The target is a bacterial DUF5069 domain-containing protein.

Target sequence: MAYPRSPRDQERDMYYFPRMTDKIRLHLKGELDEDYLEQFGNGFDGRCCAFLKVDHADVIAQVKAGKSDTEVLTWCFESGHSATEDDILMFNAFMSKRGWRDDTSDYIAEIKARNNISDRDDIQTFFDLIEADEERI

Starting binder sequence: DDDEDIAELREMLDEAEYLLRRLEAMAEEGRDDALLARLAERFRRAYARYQALMRGRPFGPDDEYPYWLAIIIRRFFKRIMRRFQELIAAQ

Predicted structure:
Amino acid sequence: MAYPRSPRDQERDMYYFPRMTDKIRLHLKGELDEDYLEQFGNGFDGRCCAFLKVDHADVIAQVKAGKSDTEVLTWCFESGHSATEDDILMFNAFMSKRGWRDDTSDYIAEIKARNNISDRDDIQTFFDLIEADEERI
Amino acid sequence: DDDEDIAELREMLDEAEYLLRRLEAMAEEGRDDALLARLAERFRRAYARYQALMRGRPFGPDDEYPYWLAIIIRRFFKRIMRRFQELIAAQ
């Protein structure tokens, strides 16, 4: 069973975007694990689409049309949010630190407790939870 | 209401943990058909309740937490189904 790409992978300096498109490609091939399908297009997928000001369904359509990640992201910038370098910097900082010293930090602690990993000090964010769950850390 | 839905996910996770614990105890202590039937009915209700909540319900863009609860619940459900199969096959 293949995991989707890391949320820390970047396209044009933007975190997460390659993971979102990889999940779409895996889904279109019938290879996306059921654990990812239930909330497909929500969570960080939804956050990514909200930042780009596009609908997840339209991103799927661009991938179906045979576009590369670069081409899909270019379409997002042209059709939705023409993000500046500073916009991307702020998006990256928020996404990669979500769960650390913010309004969701107690949720991170609960998830760790229920998975018996409270002793993992290297897991502080939702990105870290994903990396650990997918065995990259 | 998201807070109510999150609380419901927590209750379902607690129920799933309980069901698995009871089934694991039965595997060690011996099969009790009456108890097994009652646990199966509780599981059926929990499964149906989970599916009803999750059907077509997108959480918002910053709702990674409920997705994690849902993943954990489903992993418990898979383990519970495997335990039922093992207990039924053992007798």
């Amino acid at each position: 069973m293949a995991y989707p790409r890391s949320p820390r992978d970047q396209e044009r300096d933007m975190y997460y975007f390659p993971r979102m498109t990889d999940k779409i490609r895996l889904h279109l091939k019938g290879e996306l694990d059921e654990d990812y399908l239930e909330q497909f297009g929500n969570g960080f997928d939804g956050r990514c689409c909200a930042f780009l000001k596009v609908d997840h369904a339209d991103v799927i359509a661009q991938v179906k049309a045979g576009k590369s990640d670069t081409e899909v992201l270019t379409w997002c910038f042209e059709s939705g949010h023409s993000a500046t370098e500073d916009d991307i910097l702020m998006f990256n900082a928020f996404m990669s630190k979500r769960g650390w010293r913010d309004d969701t930090s107690d949720y991170i602690a609960e998830i760790k407790a229920r998975n018996n990993i409270s002793d993992r000090d290297d897991i502080q964010t939702f990105f870290d939870l994903i990396e650990a769950d997918e065995e990259r850390i | 209401d998201d807070d109510e839905d999150i609380a419901e996910l927590r209750e379902m996770l607690d129920e799933a943990e309980y069901l698995l614990r009871r089934l694991e105890a039965m595997a060690e202590e011996g099969r009790d058909d009456a108890l097994l039937a009652r646990l199966a009915e509780r599981f059926r209700r929990a499964y149906a309740r989970y599916q009803a909540l999750m059907r077509g319900r997108p959480f918002g863009p910053d709702d990674e937490y409920p997705y994690w609860l849902a993943i954990i619940i489903r992993r418990f459900f898979k383990r519970i189904m495997r335990r039922f199969q093992e207990l039924i096959a053992a007798q």

All structures and outcomes here were predicted computationally, and no binding was measured.

The first variant combined Gln51Lys in binder helix 2 with Ile71Tyr in helix 3. Gln51 had no consistent target contact, and Ile71 only grazed the target's Asp35. The variant was superior by the score and became the working design. In a shifted pose, Lys51 formed salt bridges with target Glu34 and Glu38, while Tyr71 hydrogen-bonded to and lay against Asp133. Both plausibly suited this acidic surface, though their contributions could not be separated.

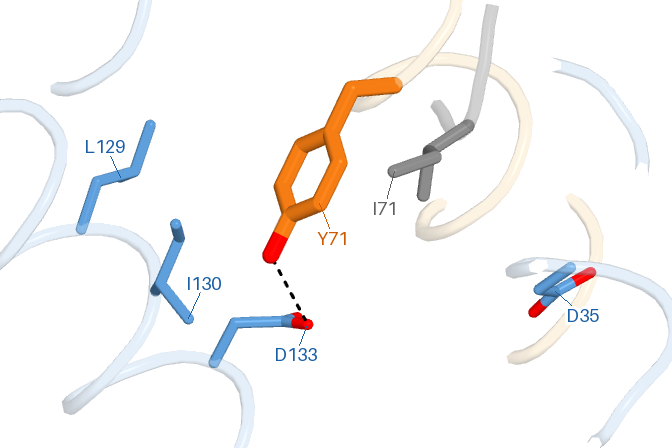
Ile71Tyr near target Asp35 and Asp133, with the old side chain gray, the new one orange and target residues blue. These views use one predicted model apiece and draw its polar contacts as dashes; the text goes by what most predictions agree on, which may be fewer bonds.

Asp14Glu, Tyr65Phe and Ile72Arg came next. In helix 1, Asp14 had paired with target Arg114; in helix 3, Tyr65 had touched Tyr107 and hydrogen-bonded to Glu110, and Ile72 had rested on Ile111. This combination was far inferior by the score. No reliable pose emerged, possibly because Arg72 brought charge to a hydrophobic patch.

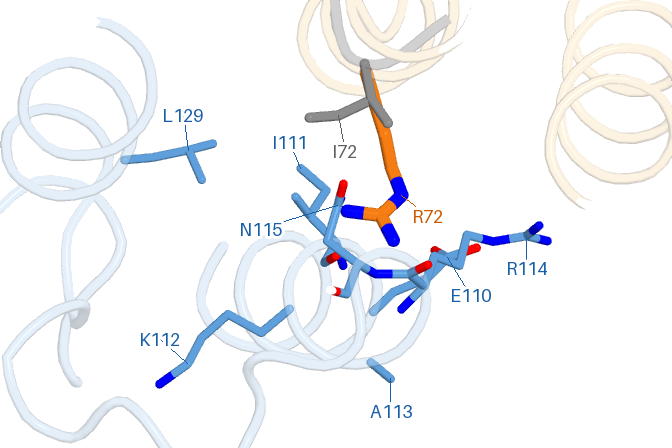
Ile72Arg, overlaid on the earlier pose, near target Ile111, Asn115 and Leu129.

Ile72Phe changed the residue against target Ile111 on its own. It proved superior by the score and was carried forward. Phe72 kept that contact and also reached Leu129, suggesting that the larger ring filled the hydrophobic patch more completely.

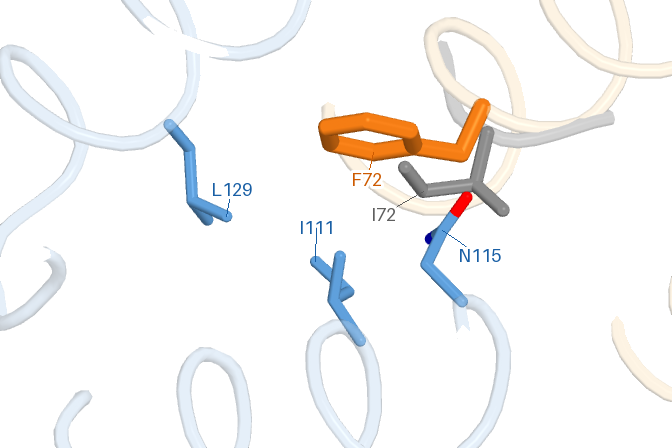
Ile72Phe with target Ile111, Asn115 and Leu129.

Leu13Ile altered a helix 1 residue lying against target Arg114. By the score, it was markedly inferior. Ile13 still touched Arg114, but binder Met54 lost its packing with Glu38, as did Tyr65 with Glu110. Branching near the backbone may have disturbed the helix, although the local contacts offered no explanation.

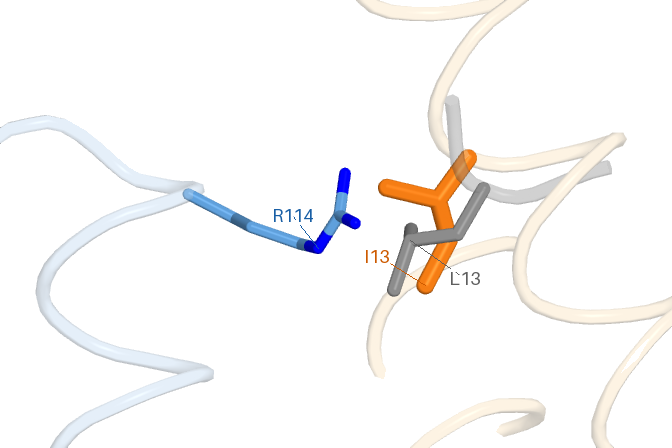
Leu13Ile beside target Arg114.

Arg57Met, Tyr67Met and Lys78Arg were tried together. Loop residue Arg57 had made a backbone hydrogen bond with target Gln39; in helix 3, Tyr67 had covered Gln39 and Gly43, and Lys78 had paired with Asp33 and Asp35. The score placed this variant as far inferior. Met67 kept its predecessor's contacts and added Asn42, but Met57 made no lasting contact and Arg78 retained only Asp35. Binder Phe59 also lost its hydrogen bond to Gln39, so a loosened loop may have contributed.

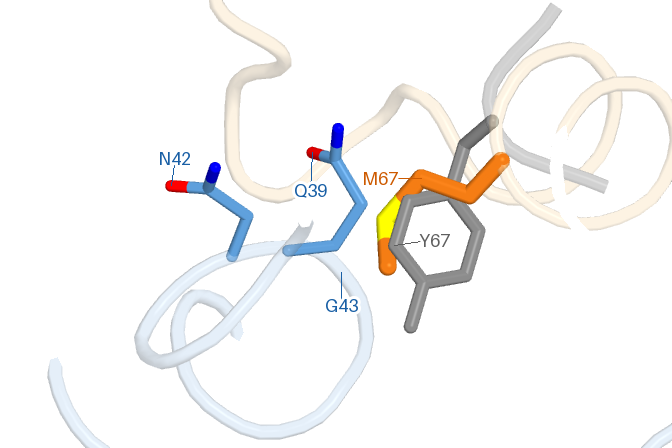
Tyr67Met with target Gln39, Asn42 and Gly43.

Another variant joined Tyr65Trp, Arg74Lys and Lys78Val in helix 3. Tyr65 had contacted target Tyr107 and Glu110, and Lys78 the Asp33 and Asp35 pair. Arg74 had hydrogen-bonded to the Asp35 backbone and formed a salt bridge with Glu38, packing against both. The result was inferior by the score, by a wide margin. Trp65 traded Glu110 for Ile111, Lys74 paired with Asp35 and Glu38 without the backbone bond, and Val78 only brushed Asp35. Removing a positive charge beside this acidic cluster was one plausible cost.

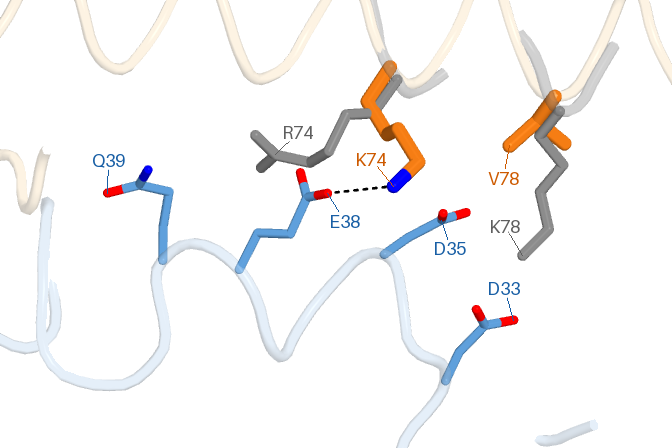
Arg74Lys and Lys78Val near target Asp33, Asp35 and Glu38.

Leu69Phe enlarged a helix 3 residue that had scarcely reached target Glu110. It was much inferior by the score. Phe69 packed against Glu110 and Ile111, but binder Tyr65 lost its hydrogen bond to Glu110, and Arg57 its bond to Gln39. The ring may have crowded its neighbors.

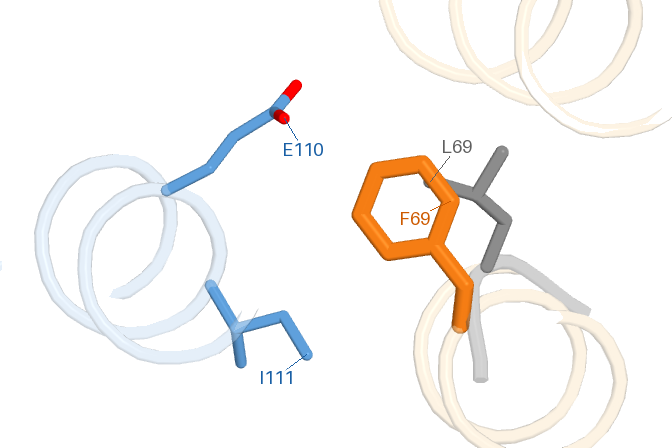
Leu69Phe with target Glu110 and Ile111.

Lys78Arg was then made alone, at the residue bridging target Asp33 and Asp35. The score rated it inferior. Arg78 preserved those salt bridges, and binder Arg75 gained a hydrogen bond to Tyr36, so the contacts did not account for the decline.

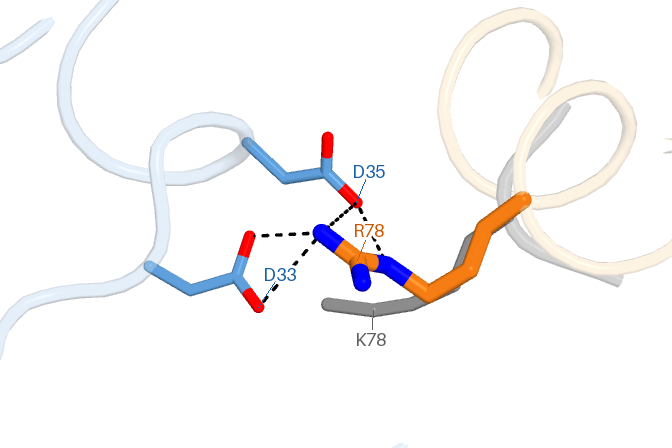
Lys78Arg with target Asp33 and Asp35.

Trp68Ile replaced the helix 3 ring seated against target Phe44, Phe126 and Ile130. This variant came out far inferior by the score. Ile68 touched the same residues, but binder Met54, Arg57 and Tyr65 lost contacts while Glu64 and Phe72 gained some. A short, branched side chain perhaps fitted this hydrophobic pocket poorly, making the interface resettle.

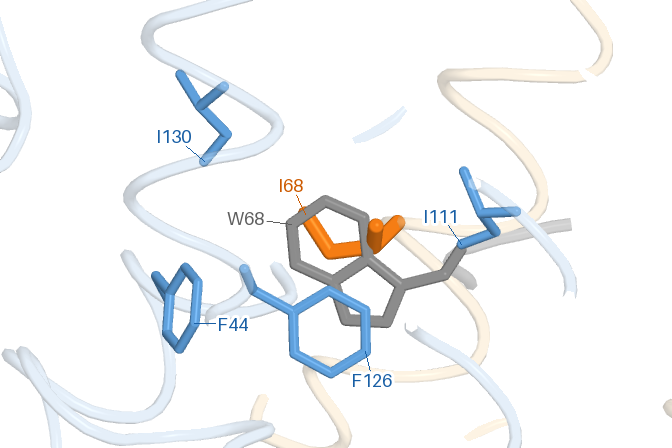
Trp68Ile among target Phe44, Phe126 and Ile130.

Pro58Val and Phe59His changed the loop before helix 3. Pro58 had lightly touched target Gln39 and Asn42, while Phe59 had leaned on Gln39 and made a backbone hydrogen bond with it. By the score, the pair was greatly inferior. The binder could not be placed with confidence, perhaps because the loop depended on proline's rigidity or phenylalanine's packing.

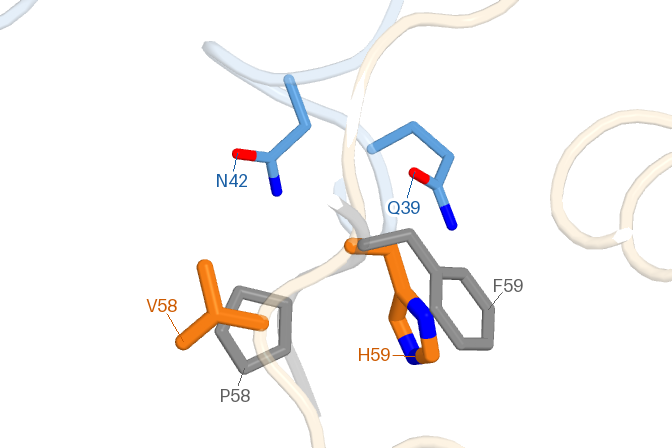
Pro58Val and Phe59His near target Gln39 and Asn42.

Tyr71Arg, Phe72Arg and Arg75His were combined in helix 3. Tyr71 had hydrogen-bonded to target Asp133, Phe72 had covered Ile111 and Leu129, and Arg75 had bridged Asp35 and Asp133. The variant was far inferior by the score. Its pose was uncertain, as with the earlier variant carrying Arg72. Charge on the hydrophobic patch was again a suspect, as was replacing Arg75 with a mostly neutral histidine.

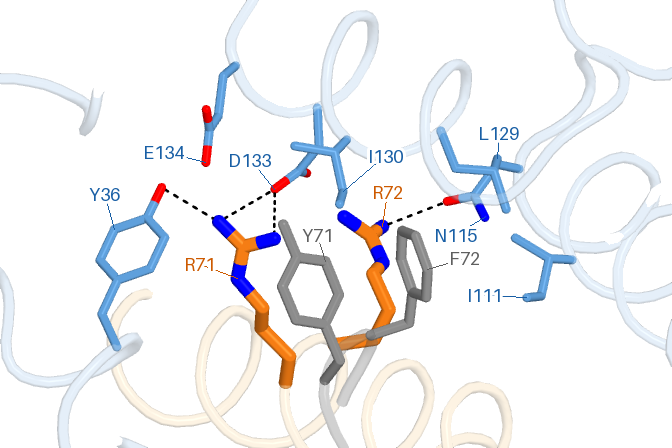
Tyr71Arg and Phe72Arg near target Ile111, Leu129 and Asp133.

Arg74Tyr put an aromatic ring where arginine had engaged target Asp35 and Glu38. The score showed it to be sharply inferior. No dependable pose was found, plausibly because a bulky, neutral ring could not replace arginine between the acidic residues.

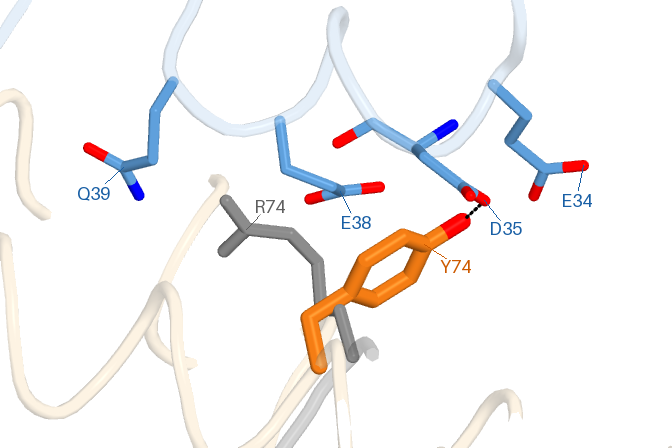
Arg74Tyr near target Asp35 and Glu38.

Arg74Gly removed the same side chain from beside target Asp35 and Glu38. It too was far inferior by the score. Gly74 hardly met Asp35, and binder Lys78 lost its salt bridge there. Both single substitutions pointed to a need for positive charge at 74, although glycine may also have destabilized the helix.

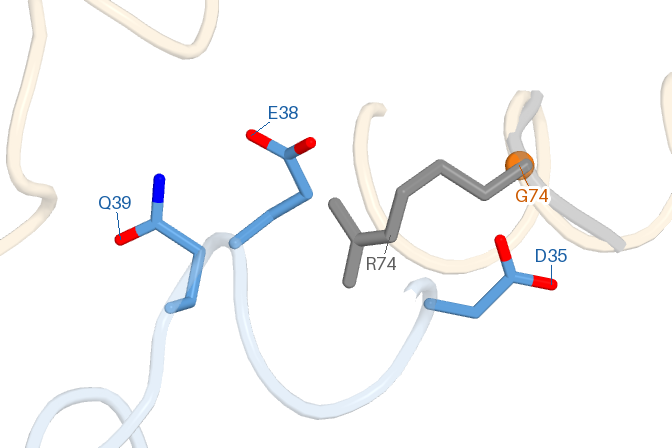
Arg74Gly near target Asp35 and Glu38.

Phe72Leu exchanged the ring on target Ile111 and Leu129 for an aliphatic side chain. A substantially inferior score followed. Leu72 touched Ile111 and Asn115 but, like the original isoleucine, missed Leu129. Hydrophobicity alone seemed insufficient without the ring's reach.

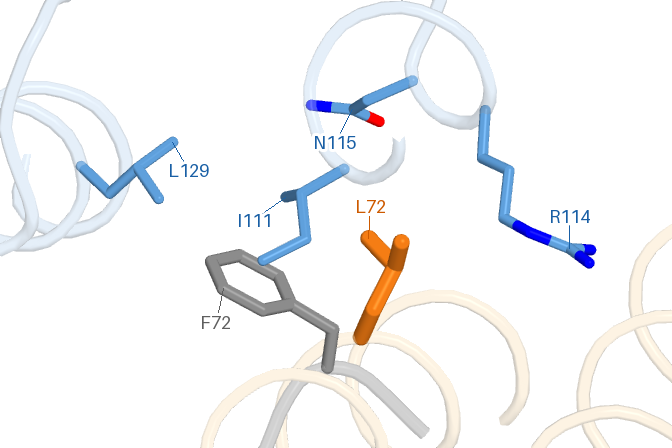
Phe72Leu with target Ile111, Asn115 and Leu129.

Tyr65Val, Trp68Met and Lys78Arg were made together. Tyr65 had contacted target Tyr107 and Glu110, Trp68 the pocket of Phe44, Phe126 and Ile130, and Lys78 Asp33 and Asp35. Superior by the score, this variant became the working design. Val65 settled against Thr104 and Tyr107, Met68 retained the pocket contacts, and Arg78 kept its salt bridges and reached target Met1. Binder Ile6, Phe59 and Pro61 also gained contacts. Since Lys78Arg alone had been inferior, the gain probably involved 65 or 68, where a smaller residue and a flexible one may have allowed closer seating.

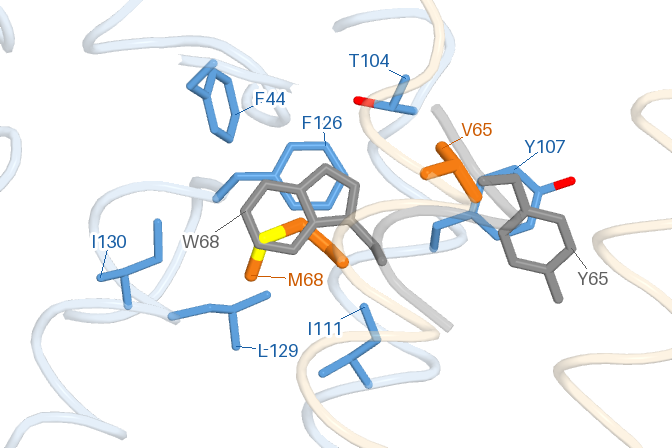
Tyr65Val and Trp68Met with target Phe44, Thr104, Tyr107, Phe126 and Ile130.

Pro58Arg, Met68Trp and Tyr71Phe followed. Pro58 had skimmed target Gln39 and Asn42, Met68 had occupied the hydrophobic pocket, and Tyr71 had hydrogen-bonded to Asp133 and Glu134. This set was inferior by the score. Arg58 gained a hydrogen bond to Asn42 and Trp68 touched the same pocket residues, but Phe71 only packed against Asp133. Binder Glu64, Tyr67 and Leu69 lost packing contacts. The missing hydroxyl or the restored bulk at 68 might have been responsible, but neither was isolated.

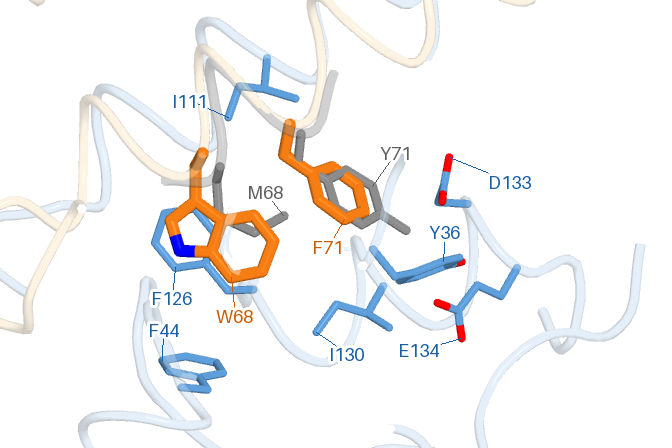
Met68Trp and Tyr71Phe with target Phe44, Phe126, Asp133 and Glu134.

The best design overall carried Gln51Lys, Tyr65Val, Trp68Met, Ile71Tyr, Ile72Phe and Lys78Arg. It was far superior to the start by the score, with a confidently predicted interface.

Final binder sequence: DDDEDIAELREMLDEAEYLLRRLEAMAEEGRDDALLARLAERFRRAYARYKALMRGRPFGPDDEVPYMLAYFIRRFFRRIMRRFQELIAAQ

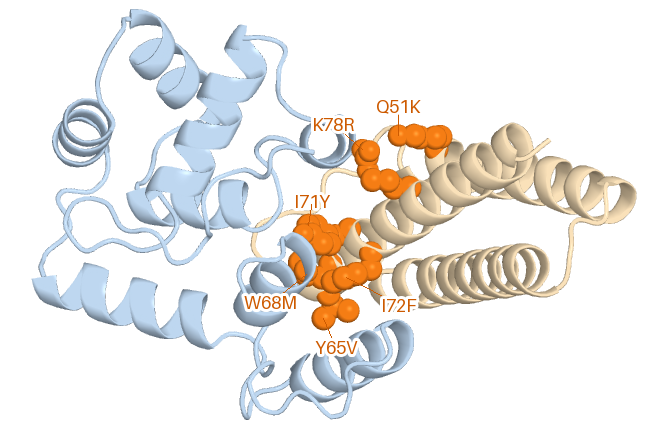
The final complex, with the target pale blue, the binder pale orange and the changed side chains as orange spheres.

The predictions favored a binder whose helix 3 supplied a hydrophobic center: phenylalanine at 72 against target Ile111 and Leu129, and methionine at 68 against Phe44, Phe126 and Ile130, accompanied by valine at 65. The target's acidic residues were best met by binder Arg74 at Asp35 and Glu38, Arg75 at Asp35 and Asp133, Lys51 at Glu38, a positive residue at 78 beside Asp33, and Tyr71 hydrogen-bonding to Asp133 and Glu134. Of these, Phe72 and Arg74 had the clearest support from single substitutions. At the edges, binder Asp14 and Glu17 paired with target Arg114, Asp62 and Glu64 paired with Arg47, and the loop at 57 to 59 held Gln39.

The predictions disfavored aliphatic residues at 72, neutral replacements at 74, isoleucine at 13 or 68, and phenylalanine at 69. Arginine at 72 and changes to the loop at 57 to 59 also fared poorly, though they were tried only alongside other substitutions.